# Side-chain swaps in a minibinder against a Nocardiaceae flavodoxin family protein

A site built largely from loops poses an awkward chemical problem. On this flavodoxin family protein from Nocardiaceae, nonpolar side chains lie among charged residues and backbone polar groups, so a binder must cover the greasy surface without stranding its polar neighbors.

Target sequence: MTEVKKMRALVVFESMFGNTEQIALAVADGLQSAYDVDVLNVDEAPPAIPSDIDLLVVGAPTHAFGLSRRQTRSDAATRTQGETVTKYKSVRDWLTSTSRSQNRVYAAAFGTHADKARLLPGSAARGAAKLLRRKRFDTLVKPANFFVEDVLGPLQSGEVSRAKIWGAEIAAKRVAMDMDRS

Starting minibinder: DPGRYIRRARAIAEAALELAKGSPRARRELRRLARRYAGPGADDNAASFRRFNRRLLRILYKNLPDEVKFL

All structures and outcomes were computed by structure prediction, and none was measured. Each mutant carried one swap and was compared with the template, the best design up to that point.

## 1. Ile12→Trp

Our model suggested that Ile12→Trp hindered recognition of the target. Ile12, in the binder's first helix, had rested against target Pro121. The mutant could not be placed reliably, perhaps because the indole was too bulky for this spot.

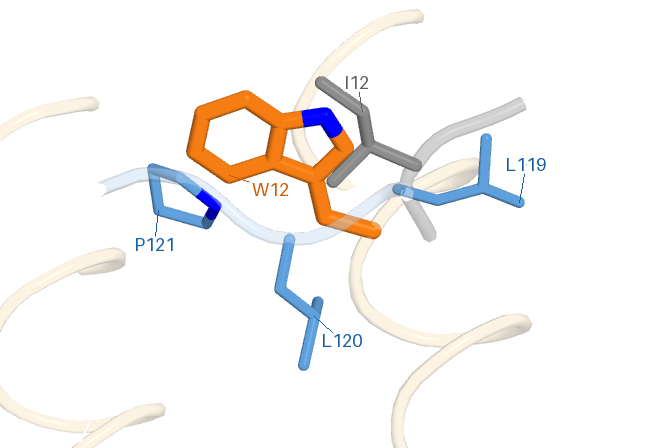
Ile12→Trp with target Leu119, Leu120 and Pro121, showing the old side chain in gray, the new one in orange and target residues in blue. In every panel, a dashed line is a polar contact in that particular model; only those that persist from model to model count as bonds in the text.

## 2. Asp66→Leu

With Asp66→Leu in place, predicted binding was about the same as for the template. Asp66, in the binder's C-terminal loop, had sat near the like charge of target Asp75. Leucine packed against that residue instead, but trading possible repulsion for a nonpolar contact with an acid apparently gained nothing.

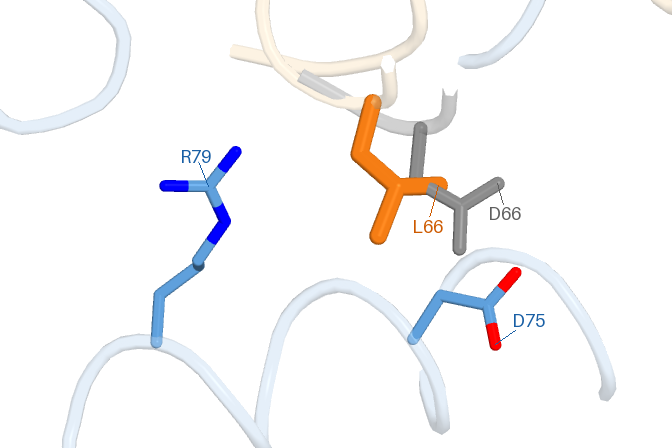
Ala-free view aside, Asp66→Leu is shown with target Asp75 and Arg79.

## 3. Ala15→Ile

When Ala15→Ile was put into the first helix, predicted affinity held. Alanine had touched target Leu119, and isoleucine also reached Leu120. Binder Tyr61 gained a hydrogen bond to target Asp75, while binder Leu56 and Leu71 lost packing, so the changes may have canceled.

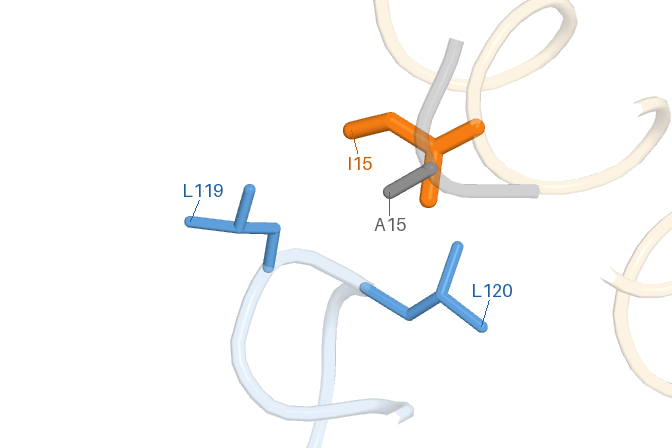
Ala15→Ile beside target Leu119 and Leu120.

## 4. Ala15→Leu

The model suggested that Ala15→Leu hindered recognition. In place of alanine's contact with target Leu119, it found no dependable binding arrangement. Since the isomeric isoleucine had been tolerated, shape seemed a likelier cause than volume.

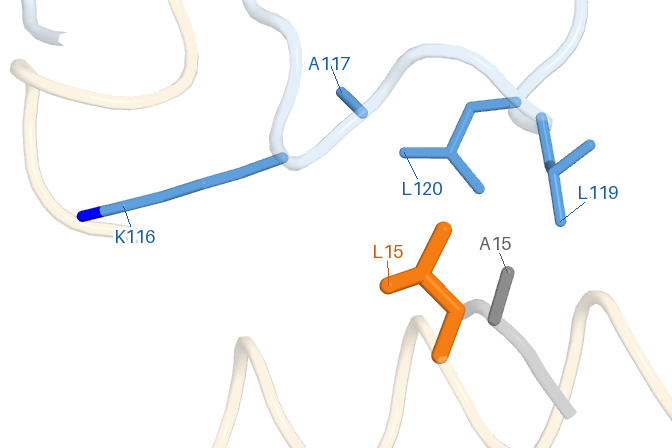
Ala15→Leu with target Lys116, Ala117, Leu119 and Leu120.

## 5. Asn53→Ile

With Asn53→Ile in the third helix, modeled binding matched that of the template. Both side chains lay against target Pro121. Isoleucine might be expected to suit that nonpolar ring, but binder Leu56 and Leu57 lost their hold on it, possibly offsetting any benefit.

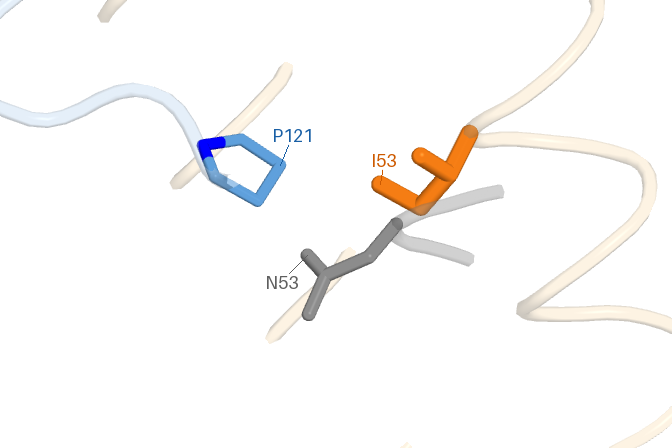
Asn53→Ile next to target Pro121.

## 6. Ala16→Ile

When Ala16→Ile entered the first helix, predicted affinity fell. Alanine had only grazed target Leu120, and the mutant yielded no trustworthy complex. There was probably little room for a larger residue.

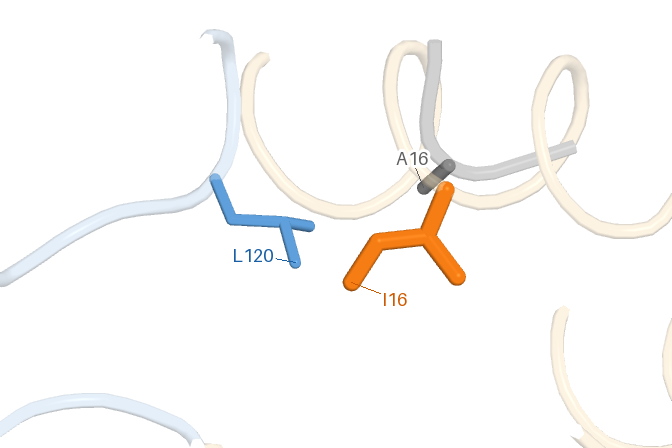
Ala16→Ile near target Leu120.

## 7. Ala11→Pro

Our model suggested that Ala11→Pro enhanced recognition, and this mutant became the template. Both residues merely brushed target Leu119. Elsewhere, binder Leu64 gained packing on target Ala64 and Phe65, and binder Glu67 on target Lys116, while binder Leu56 and Leu60 lost contacts. Proline usually disturbs a helix and may have reseated this one, but its own contact did not explain the gain.

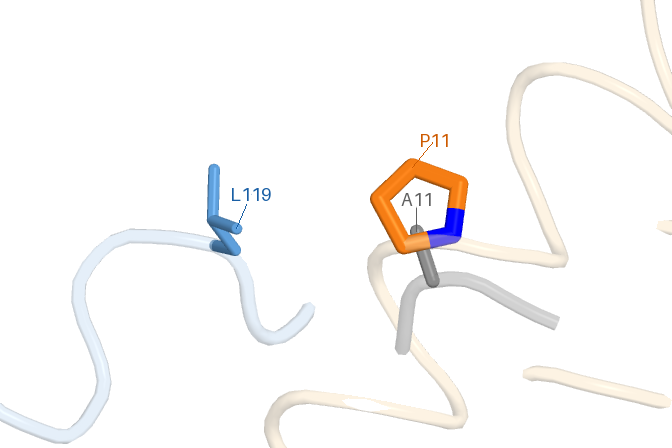
Ala11→Pro beside target Leu119.

## 8. Ser48→Asn

With Ser48→Asn in the third helix, predicted binding was weaker than for the template. Neither residue touched the target consistently. The newly acquired contacts of binder Leu64 and Glu67 disappeared, suggesting an indirect effect on how the binder sat.

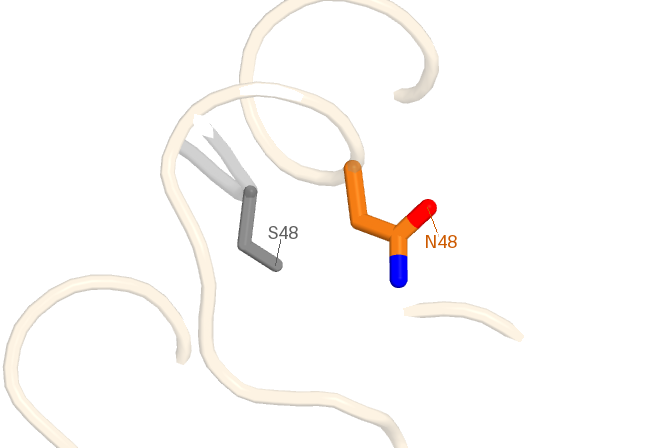
Ser48→Asn, with no target residue close enough to draw.

## 9. Ile6→Leu

When Ile6→Leu was introduced into the first helix, computed affinity dropped. This position also made no lasting target contact with either side chain. Binder Leu64 and Glu67 again lost contacts, and binder Val68 lost its backbone hydrogen bond to target Ala64, perhaps through altered packing within the binder.

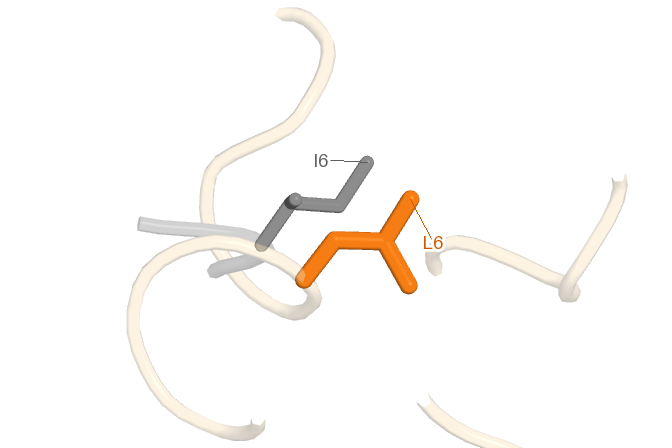
Ile6→Leu, with no target residue within drawing range.

## 10. Tyr61→Arg

The model suggested that Tyr61→Arg greatly enhanced recognition, and the swap was carried forward alongside Pro11. Tyrosine, in the third helix, had simply leaned on target Ala64. Arginine hydrogen-bonded to that residue's backbone and packed against target Phe65, while binder Leu56 regained target Pro121. A long side chain tipped with hydrogen-bond donors plausibly suited a loop presenting both a carbonyl and an aromatic ring.

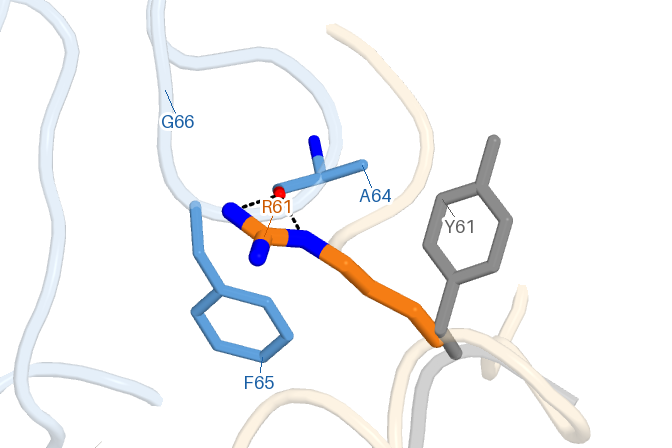
Tyr61→Arg with target Ala64, Phe65 and Gly66.

## 11. Pro2→Arg

With Pro2→Arg in place, predicted binding stayed near that of the template. Neither side chain at this N-terminal loop position engaged the target steadily, so the added charge presumably had no partner there.

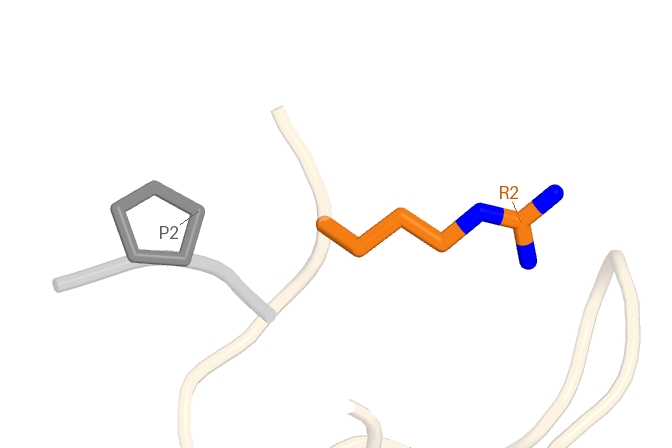
Pro2→Arg, with the old binder laid onto the new pose and no target residue near enough to draw.

## 12. Leu19→Ile

When Leu19→Ile was placed in the first helix, predicted affinity declined. Leucine had skimmed target Phe65, Lys116 and Leu120. Isoleucine packed against Lys116, Ala117 and Leu120, and binder Asp66 gained a salt bridge to target Arg79. These richer contacts did not explain the loss; branching at the β-carbon may have suited the helix less well.

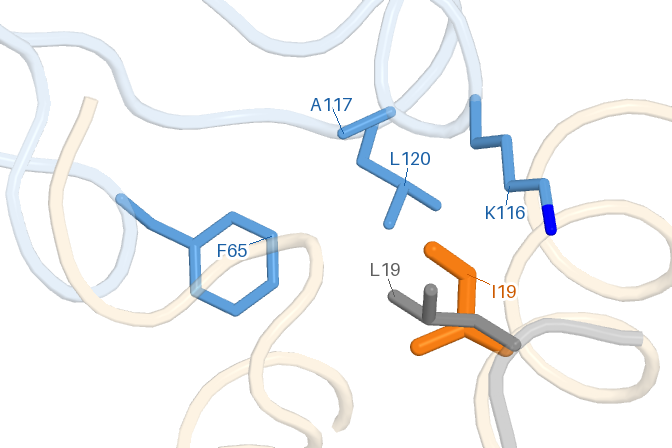
Leu19→Ile among target Phe65, Lys116, Ala117 and Leu120.

## 13. Ala15→Gln

Our model suggested that Ala15→Gln enhanced recognition, and it joined Pro11 and Arg61 in the template. Alanine had by then been touching target Leu119 and Leu120. Glutamine kept those contacts, extended to Lys116 and Ala117, and hydrogen-bonded to the backbone of Lys116, Arg118 and Leu119. Binder Ile12 gained packing on target Leu119, although binder Glu67 lost a salt bridge to target Lys116. The amide probably satisfied backbone groups that isoleucine and leucine could not, though those were tried on an earlier template.

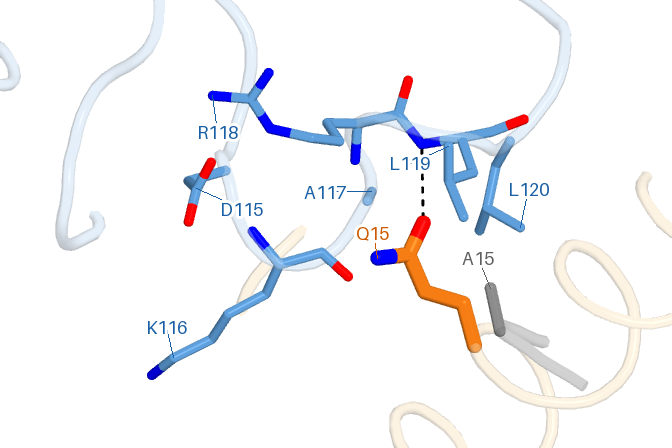
Ala15→Gln against the target loop from Asp115 to Leu120.

## 14. Leu19→Val

With Leu19→Val in place, modeled binding was weaker than for the template. Leucine now packed on target Lys116 and Ala117, whereas valine only brushed Lys116 and Leu120. Binder Leu71 also lost its hydrogen bond to target His63. Shorter reach may have mattered, but the feature shared with the unfavorable isoleucine was β-branching.

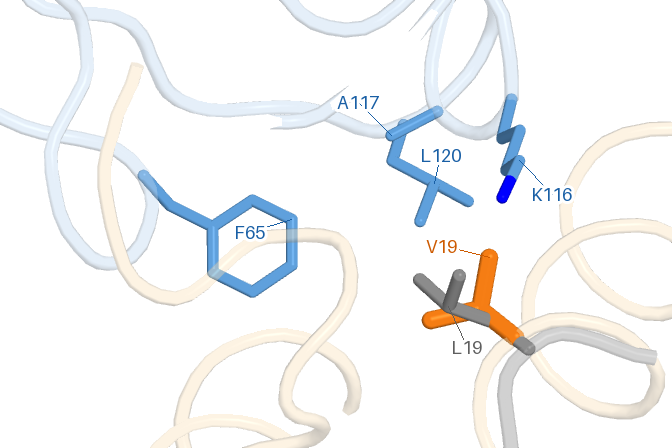
Leu19→Val with target Phe65, Lys116, Ala117 and Leu120.

## 15. Ile12→Asn

When Ile12→Asn was put into the binder, predicted affinity fell sharply. Isoleucine had packed on target Leu119. Asparagine touched both Leu119 and Leu120, but probably paid for burying a polar amide against leucines. Taken with the tryptophan mutant, this pointed to a preference for moderate, nonpolar bulk.

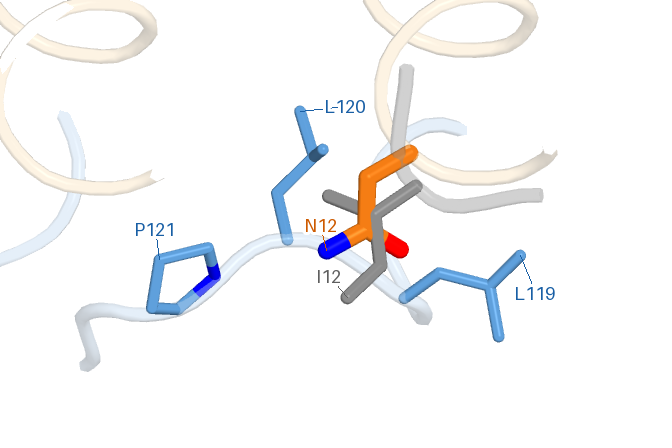
Ile12→Asn with target Leu119, Leu120 and Pro121.

## 16. Ala16→Gln

The model suggested that Ala16→Gln severely hindered recognition. Alanine's glancing contact with target Leu120 gave way to a complex that could not be modeled with confidence. Polar and nonpolar enlargements had now both lost ground here, implicating size.

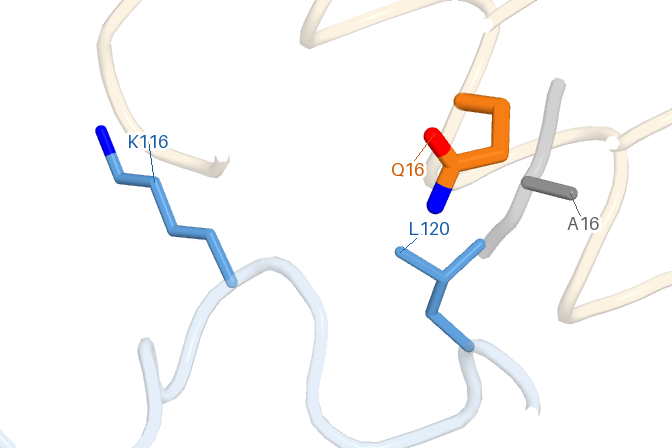
Ala16→Gln near target Lys116 and Leu120.

## What the target wants from a binder

The best design was Ala11→Pro + Ala15→Gln + Tyr61→Arg, predicted to bind far better than the starting minibinder and with a confidently modeled interface.

Final sequence: DPGRYIRRARPIAEQALELAKGSPRARRELRRLARRYAGPGADDNAASFRRFNRRLLRILRKNLPDEVKFL

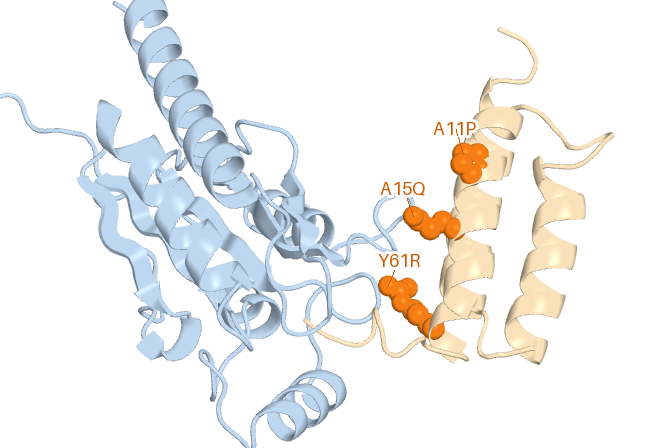
The final complex, with the target in pale blue, the binder in pale orange and side chains that differ from the start as orange spheres.

The predictions favored long polar side chains that both packed against the target's loops and bonded to their backbone: binder Gln15 at target Lys116 to Leu119, and binder Arg61 at target Ala64 and Phe65. Around these, they favored binder Ile12 on target Leu119, binder Leu19 on target Lys116 and Ala117, a small residue at binder position 16, and proline at 11, whose benefit appeared indirect.

Other parts of the modeled interface were never varied. Binder Leu57 and Leu60 covered target Phe65, and binder Val68 and Lys69 made backbone hydrogen bonds to target Ala64. Binder Phe70 nestled among target residues including Phe17, His63 and Arg79, while binder Leu71 met target Thr112, His113, Val148 and Val151.

The predictions disfavored tryptophan or asparagine at binder position 12, leucine at 15, enlargement at 16 and β-branching at 19, as well as mild swaps at the noncontacting positions 6 and 48. Added hydrophobicity alone, at 15, 53 or 66, brought no predicted gain.